A binder for this site on ribosomal-protein-alanine N-acetyltransferase, from Nitrososphaerota, had to suit a chemically mixed surface. Aromatic and aliphatic side chains lay among acids and bases, spread over helix, strands and loops, so covering a greasy patch could also mean crowding a charge.

Target sequence: MKIVIRAFRPSDIEDVCRIEKESFKDPWPCYVFTYLHTKNPGSIKVALVNEKLVGYVVFDVEERDGKKVGHILNLAVEQGFRRMGIGRALMEAAISYVKGSGVNEVWLEVRESNTVARKFYLSIGFVEKGRINRYYHDEDAIVMYKEIE

Starting minibinder, 92 residues: NKKSKSSEDSEIDEDFFRFLARKVRRIEFIKKGKPDPDDQKDLADVIQLGMDALGVTNYDELYEKKKDSISPDEINILKDAIKIAKEEEEEQ

Computed backbone of the complex, before any changes:
Amino acid sequence: MKIVIRAFRPSDIEDVCRIEKESFKDPWPCYVFTYLHTKNPGSIKVALVNEKLVGYVVFDVEERDGKKVGHILNLAVEQGFRRMGIGRALMEAAISYVKGSGVNEVWLEVRESNTVARKFYLSIGFVEKGRINRYYHDEDAIVMYKEIE
Amino acid sequence: NKKSKSSEDSEIDEDFFRFLARKVRRIEFIKKGKPDPDDQKDLADVIQLGMDALGVTNYDELYEKKKDSISPDEINILKDAIKIAKEEEEEQ
Repeated sequence: MKIVIRAFRPSDIEDVCRIEKESFKDPWPCYVFTYLHTKNPGSIKVALVNEKLVGYVVFDVEERDGKKVGHILNLAVEQGFRRMGIGRALMEAAISYVKGSGVNEVWLEVRESNTVARKFYLSIGFVEKGRINRYYHDEDAIVMYKEIE
Repeated sequence: NKKSKSSEDSEIDEDFFRFLARKVRRIEFIKKGKPDPDDQKDLADVIQLGMDALGVTNYDELYEKKKDSISPDEINILKDAIKIAKEEEEEQ
């Protein structure tokens, strides 16, 4: 199986939004992807398998406690393509990109109840660091952190 | 029968609102309720995108359109997001 990671293009929007709505009960508005791409064209990577778009990662550099850090804002893989290393490939691309911007740590939030995603992030070197009450409309987020070396 | 546009408006309302709530809560967590100019600009931009999608032209119209169709918690999140966005406009 060949996984291709590339930058998001505006023509990807229909596939990205389809996967977003299929993956989350509180999906992002579709226009947020276009907005983030316009603001920073490098902030979104997509994954293709046999030329089919099957996943994406959205990330940025932000200020936290007076220093710049990486932040993973969104990660999704189409349900039929999970557990094939696509999520890892997307995360590796995002981490490599933010490392190139001179940051040495990356943060994310995940639903407390999403034990599959939490185990996945642990497996790639994140640790649990905190909690945001009602970050999602119906539950808390677990805050996770990874030091990039 | 049910209009496609009416169904789209309902989806936009929920998604937009939940996205705003997450941004506001994250600012509270990371910035301890003290957004920087980039946070303020970002919220103003996102609110404008939502207003364009809803066909409203200002924050008062947005508030009036949503206040009776969303929960009290959602109303408070909307007020907080608008306050942060207005502070950016007033500082310029």

All structures and outcomes here came from computer prediction, and none was measured at the bench. The binder's first helix lay against the target's loops and strands, and its second met the target helix carrying Tyr31 and Tyr35. Each variant was made from the best design so far, called the parent.

Leu49→Ala shortened a residue in the binder's second helix that rested against target Tyr31 and Tyr35. The predicted affinity trailed that of the parent. Alanine still reached Tyr31 but lost Tyr35, and smaller contacts came and went elsewhere. A methyl group was probably too short to span both rings, and the mutation was dropped.

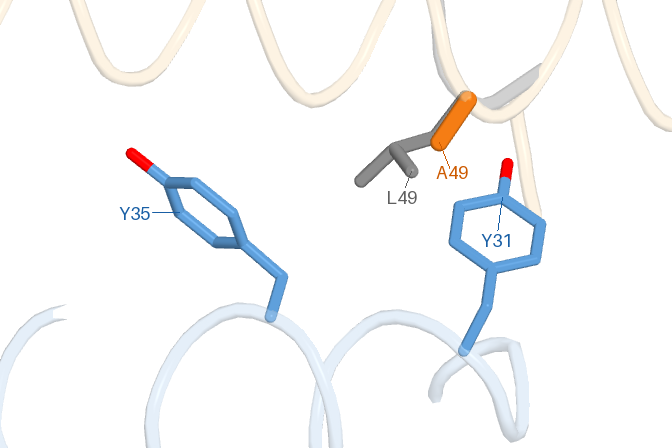
Binder Leu49→Ala beside target Tyr31 and Tyr35, with the old side chain in gray, the new one in orange and target residues in blue. In every panel, a dashed line is a polar contact in that particular model; the text follows the consensus of the predictions, so the two can differ.

Ile30→Tyr changed a first-helix residue whose only partner was target Arg64. Versus the parent, this variant was predicted to be the stronger binder. Tyrosine kept Arg64, added packing against target His71, Trp107, Glu109 and Val143, and hydrogen-bonded to Glu109. A long ring with a polar tip seemed to suit this partly greasy, partly charged stretch of strands. Binder Arg26 also rearranged: it gave up a salt bridge to target Glu62 and a hydrogen bond to His71, escaped the like charge of Arg64, and bonded to Tyr135. The variant became the parent.

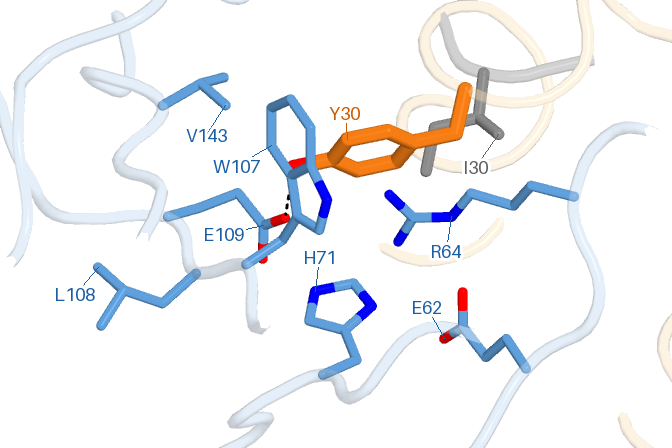
Binder Ile30→Tyr among target Arg64, His71, Trp107, Glu109 and Val143.

Val46→Leu and Ser71→Asp came together. Binder Val46, in the second helix, touched target Tyr35, while Ser71 sat in a binder loop with no lasting hold on the target. The pair outperformed the parent in the prediction. Leu46 stayed on Tyr35, Asp71 remained free of the target, and binder Ala53 gained a contact with target Tyr31. Leucine may have covered the ring better or favored the helix, but neither mutation was tried alone, so neither could take the credit. Both were carried forward in the new parent.

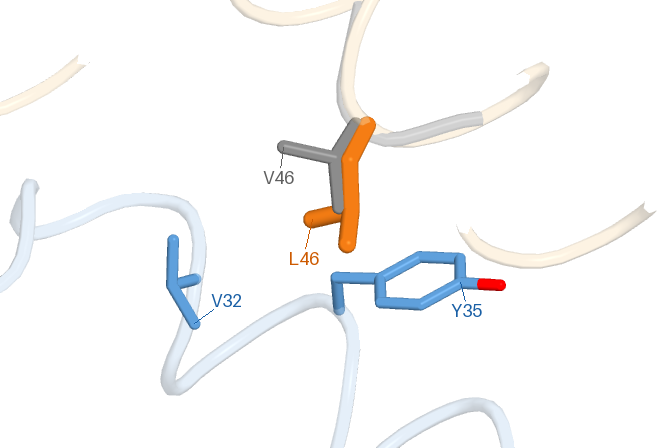
Binder Val46→Leu near target Val32 and Tyr35.

Arg26→Glu reversed a charge in the binder's first helix, where arginine lay against target His71, Glu109 and Tyr135 and hydrogen-bonded to that tyrosine. The computed affinity fell below the parent's. Glutamate preserved the packing and bond with Tyr135 but sat near the target acids Glu62 and Glu109, and binder Tyr30 lost touch with His71. Repulsion between carboxylates was the likely cost, and the parent stayed.

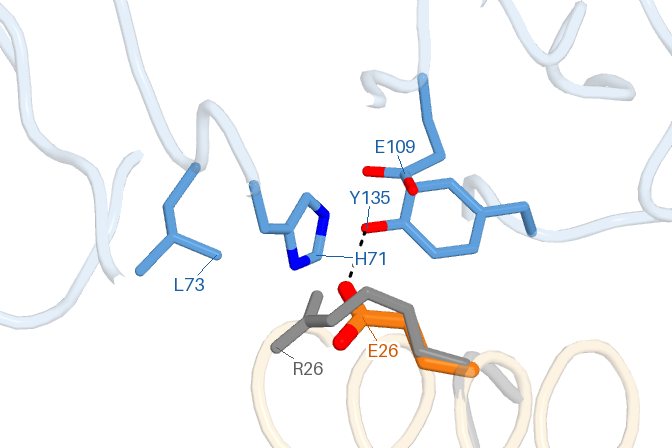
Binder Arg26→Glu with target His71, Leu73, Glu109 and Tyr135.

Arg22→Ile replaced a first-helix residue that engaged target Asp26 through both a salt bridge and a backbone hydrogen bond, while lying against Tyr135 and Tyr136. Compared with the parent, the variant was modelled as the weaker binder. Isoleucine retained both tyrosines but could make no polar bonds to Asp26, and a new salt bridge from binder Arg26 to target Glu109 did not make up the difference. The position apparently needed arginine's charged head as well as its hydrocarbon stem. The mutation was not kept.

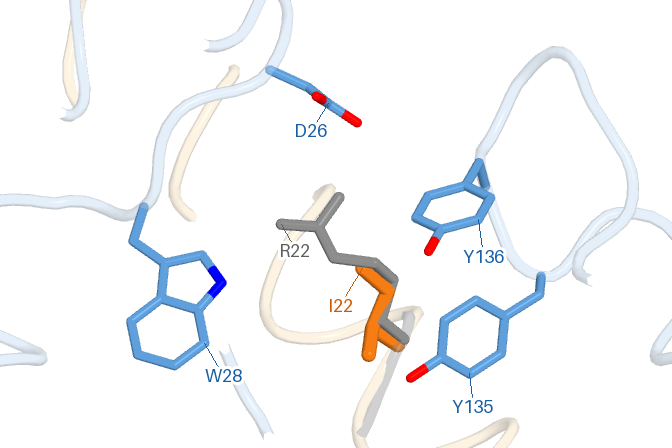
Binder Arg22→Ile with target Asp26, Trp28, Tyr135 and Tyr136.

Lys31→Tyr was paired with Leu43→Met. In the parent, first-helix Lys31 formed a salt bridge with target Glu62, and second-helix Leu43 had no persistent target partner. This set was predicted to underperform the parent. The new tyrosine hydrogen-bonded to target Glu62 and the Glu63 backbone and leaned on Arg64, while Met43 stayed clear of the target. The added contacts may have been worth less than the lost charge pair, though methionine could also have disturbed the binder's own packing. Both mutations were discarded.

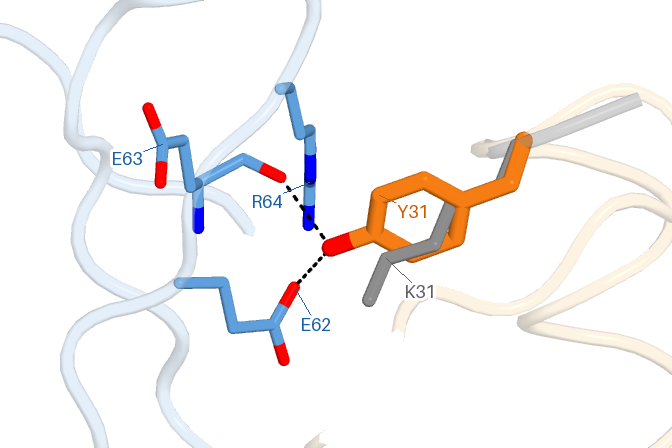
Binder Lys31→Tyr beside target Glu62, Glu63 and Arg64.

Arg25→Trp altered a first-helix residue that hydrogen-bonded to the backbone of target Arg134 and rested on Arg134 and Tyr135. The expected affinity was lower than the parent's. Tryptophan lay against target Ile132 and Tyr135 and no longer engaged Arg134, which formed a salt bridge with binder Asp73 instead. Binder Ala53 also lost target Tyr31. The bulky, rigid indole may have fitted this loop poorly, and the parent was retained.

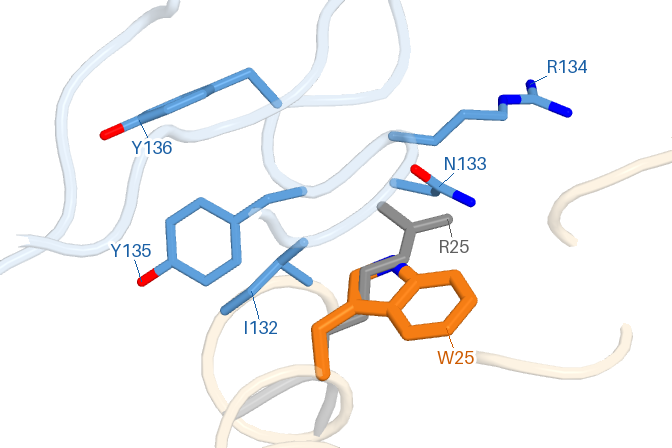
Binder Arg25→Trp along the target loop from Ile132 to Tyr136.

Asp15→Asn was combined with Lys31→Tyr, both in the binder's first helix. Asp15 sat against target Pro27 and Pro29, and Lys31 paired with target Glu62. Versus the parent, the model made this the weaker binder. Asn15 kept both prolines, and the new tyrosine again bonded to target Glu62 and the Glu63 backbone while touching Arg64. Two losing variants now shared Lys31→Tyr, which cast suspicion on it without isolating it. Neither mutation was adopted.

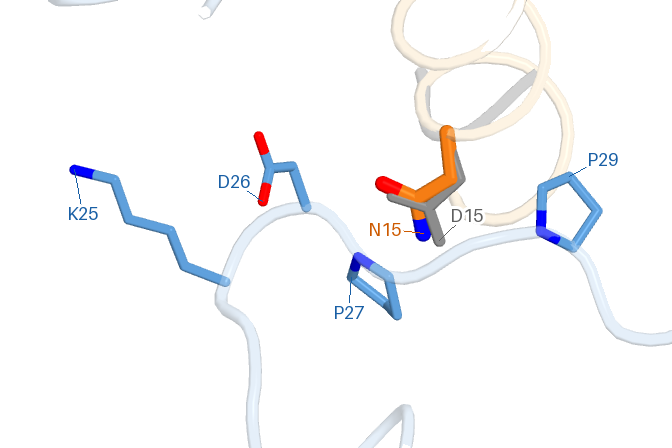
Binder Asp15→Asn near target Lys25, Asp26, Pro27 and Pro29.

Arg25→Leu and Ala53→Gln changed one residue in each binding helix. Arg25 held target Arg134 and Tyr135, and Ala53 touched target Tyr31. In the prediction, the pair roughly matched the parent, which stayed in place. Leu25 contacted only Tyr135, Gln53 remained on Tyr31, and binder Glu74 picked up a hydrogen bond to target His137. Either the backbone bond to Arg134 was dispensable, or the other changes offset its loss.

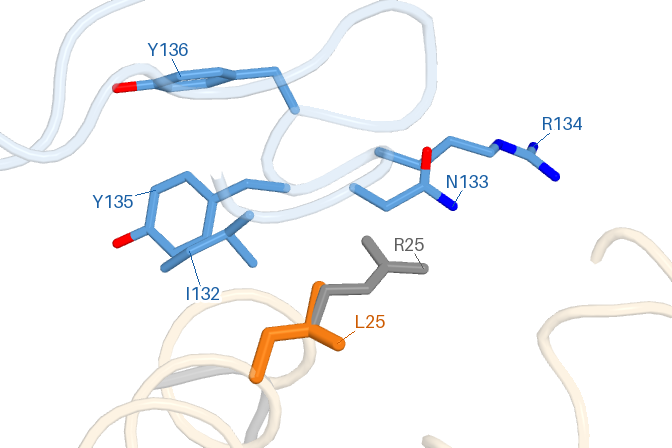
Binder Arg25→Leu along the target loop from Ile132 to Tyr136.

Leu49→Ala was then tried on the current parent, where the leucine still spanned target Tyr31 and Tyr35, now with Leu46 nearby. The modelled affinity trailed that of the parent. As before, alanine held only Tyr31, and a new salt bridge between binder Asp73 and target Arg134 did not rescue it. The same result in a different background supported the need for a larger nonpolar side chain here, and leucine was kept.

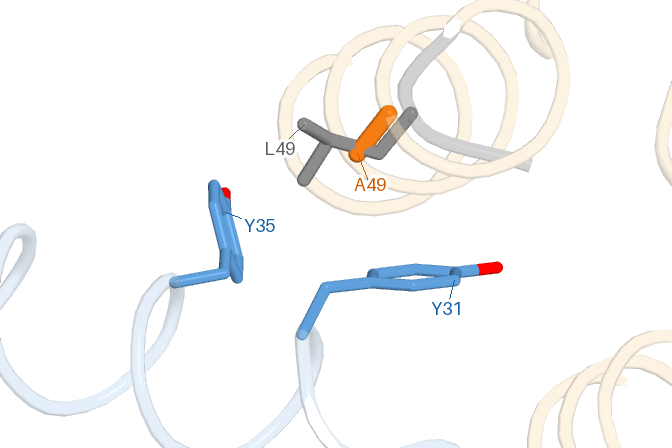
Binder Leu49→Ala beside target Tyr31 and Tyr35.

Arg22→Ala and Phe29→Arg both fell in the binder's first helix. Arg22 linked target Asp26 with Tyr135 and Tyr136, while Phe29 covered target Ile132 and Val143. Against the parent, this variant was predicted to bind far more weakly, and it was rejected. The model could not place it reliably, so no new contacts could be read. Removing the arginine's bonds while setting a charge on a nonpolar patch was plausibly too much, but the share of each was unknown.

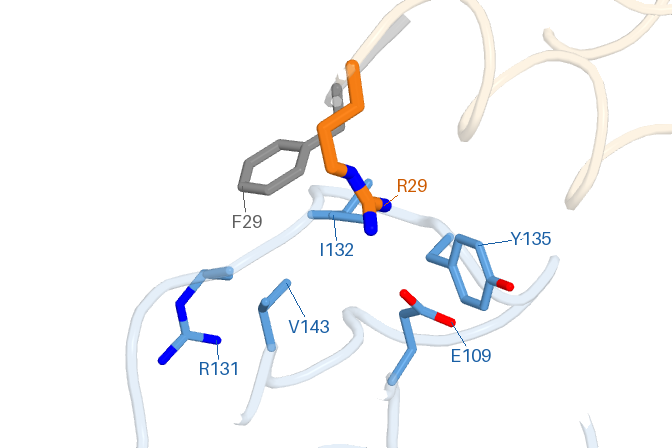
Binder Phe29→Arg, laid onto the parent's pose, with target Glu109, Arg131, Ile132, Tyr135 and Val143.

Asn1→Tyr accompanied Phe19→Ile. Asn1, at the binder's tip, had no regular target contact, whereas first-helix Phe19 nestled against target Trp28, Pro29 and Val32. The set underperformed the parent in the calculation and was dropped. Tyr1 found no lasting partner, and Ile19 reached only Trp28. Nearby, binder Arg18 lost target His137, and binder Arg22 lost its bond to the Asp26 backbone and approached the like charge of target Arg111. The missing ring was the likelier cause, since it had probably helped seat this part of the helix, though it was not tested alone.

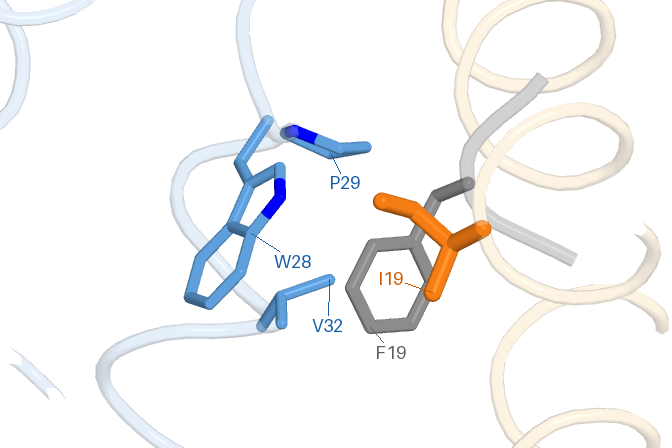
Binder Phe19→Ile with target Trp28, Pro29 and Val32.

Arg18→Asn and Phe29→Trp were made together in the binder's first helix. Arg18 touched and hydrogen-bonded to target His137, and Phe29 lay on target Ile132 and Val143. The predicted affinity was about equal to the parent's, so the parent stayed. Asn18 only grazed target Asp26 and His137, and binder Glu74 bonded to His137 instead. Trp29 kept both nonpolar partners and added a hydrogen bond to the backbone of target Arg131. That patch seemed to accept a larger ring, though a gain at one position could have masked a loss at the other.

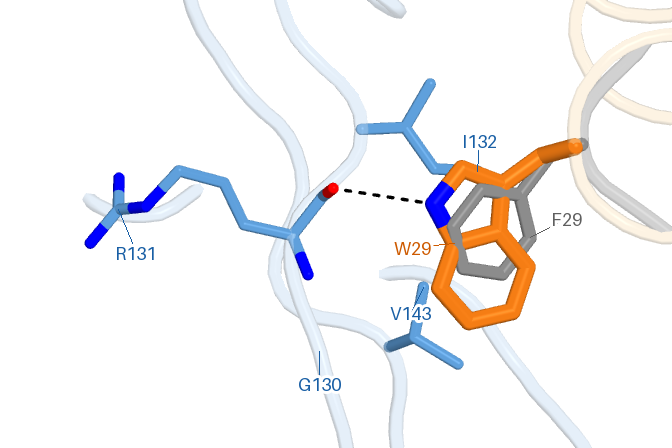
Binder Phe29→Trp with target Gly130, Arg131, Ile132 and Val143.

Arg25→Tyr and Lys31→Met removed basic residues from the first helix, the former bound to target Arg134 and Tyr135 and the latter to target Glu62. Versus the parent, the variant was predicted to bind about equally well, and it was not carried forward. Tyr25 lay along target Ile132, Arg134 and Tyr135 without the backbone bond, Met31 rested on target Arg64, and binder Glu74 again bonded to His137. Neither original polar contact appeared indispensable, so their loss alone did not explain the earlier results with Arg25→Trp or Lys31→Tyr.

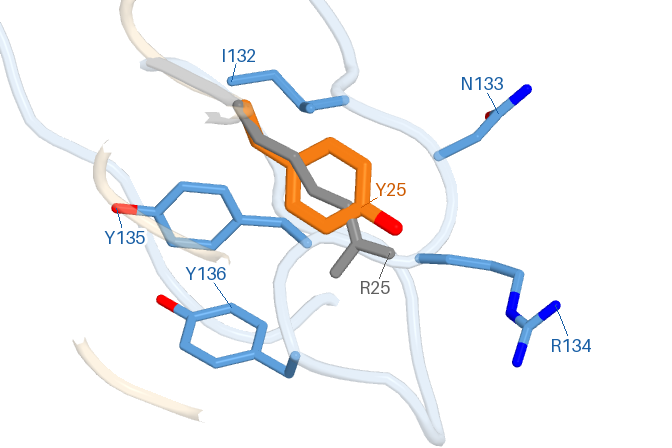
Binder Arg25→Tyr along the target loop from Ile132 to Tyr136.

Arg22→Asn was paired with Lys31→Leu, again in the first helix. Arg22 held target Asp26, Tyr135 and Tyr136, and Lys31 bridged to target Glu62. The computed standing of this set was far below the parent's, and it was rejected. Asn22 retained only Tyr135, Leu31 lay on target Arg64, and binder Phe19 slipped off target Pro29. Since methionine at binder position 31 had been tolerated with a similar contact, the shortened, uncharged residue 22 was the main suspect, although leucine may have contributed.

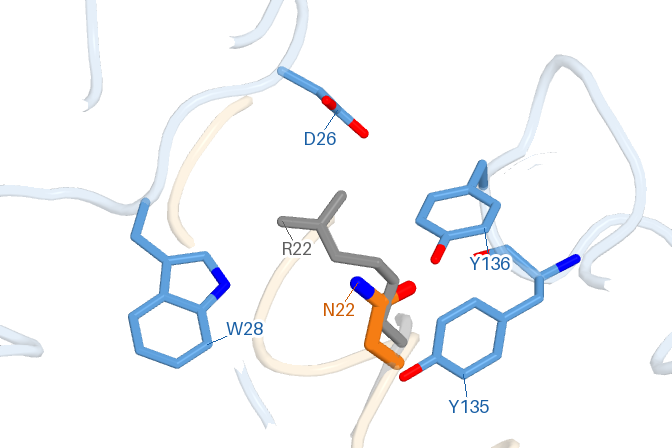
Binder Arg22→Asn with target Asp26, Trp28, Tyr135 and Tyr136.

The best design overall carried Ile30→Tyr, Val46→Leu and Ser71→Asp. It was predicted to bind far better than the starting design, with a confidently modelled interface.

Final sequence: NKKSKSSEDSEIDEDFFRFLARKVRRIEFYKKGKPDPDDQKDLADLIQLGMDALGVTNYDELYEKKKDSIDPDEINILKDAIKIAKEEEEEQ

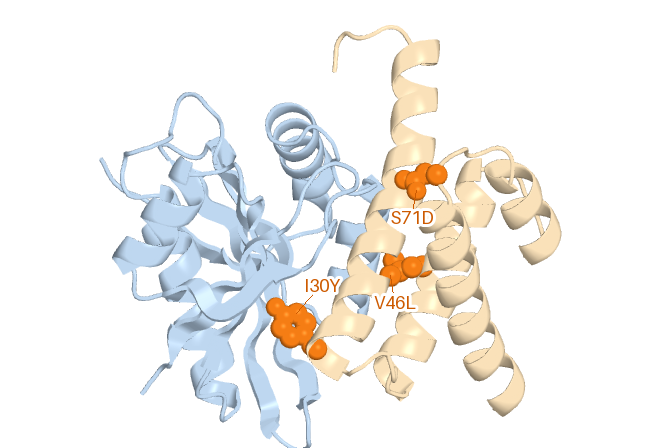
The final complex, with the target in pale blue, the binder in pale orange and side chains that differ from the start as orange spheres.

The predictions favored a first helix that matched both the polar and nonpolar sides of this target. Binder position 22 was best served by arginine, which bonded to target Asp26 while lying on Tyr135 and Tyr136; every variant replacing it fared worse. Position 30 preferred tyrosine to isoleucine, reaching target Trp107 and Val143 and bonding to Glu109, and position 26 preferred arginine to an acid near target Glu62 and Glu109. With less certainty, since these were changed only in pairs, aromatic rings suited position 19, against target Trp28, Pro29 and Val32, and position 29, against Ile132 and Val143.

On the second helix, the predictions favored leucine at 49 across target Tyr31 and Tyr35, and leucine at 46 together with the loop residue Asp71. Binder Asp42 and Asp45 hydrogen-bonded to target Tyr35 but were never varied. Positions 18, 25, 31 and 53 tolerated some changes in combination, without a net gain. The predictions advised against losing Arg22, placing glutamate at 26, shrinking Leu49 or putting tryptophan at 25, and more tentatively against isoleucine at 19, arginine at 29 and tyrosine at 31.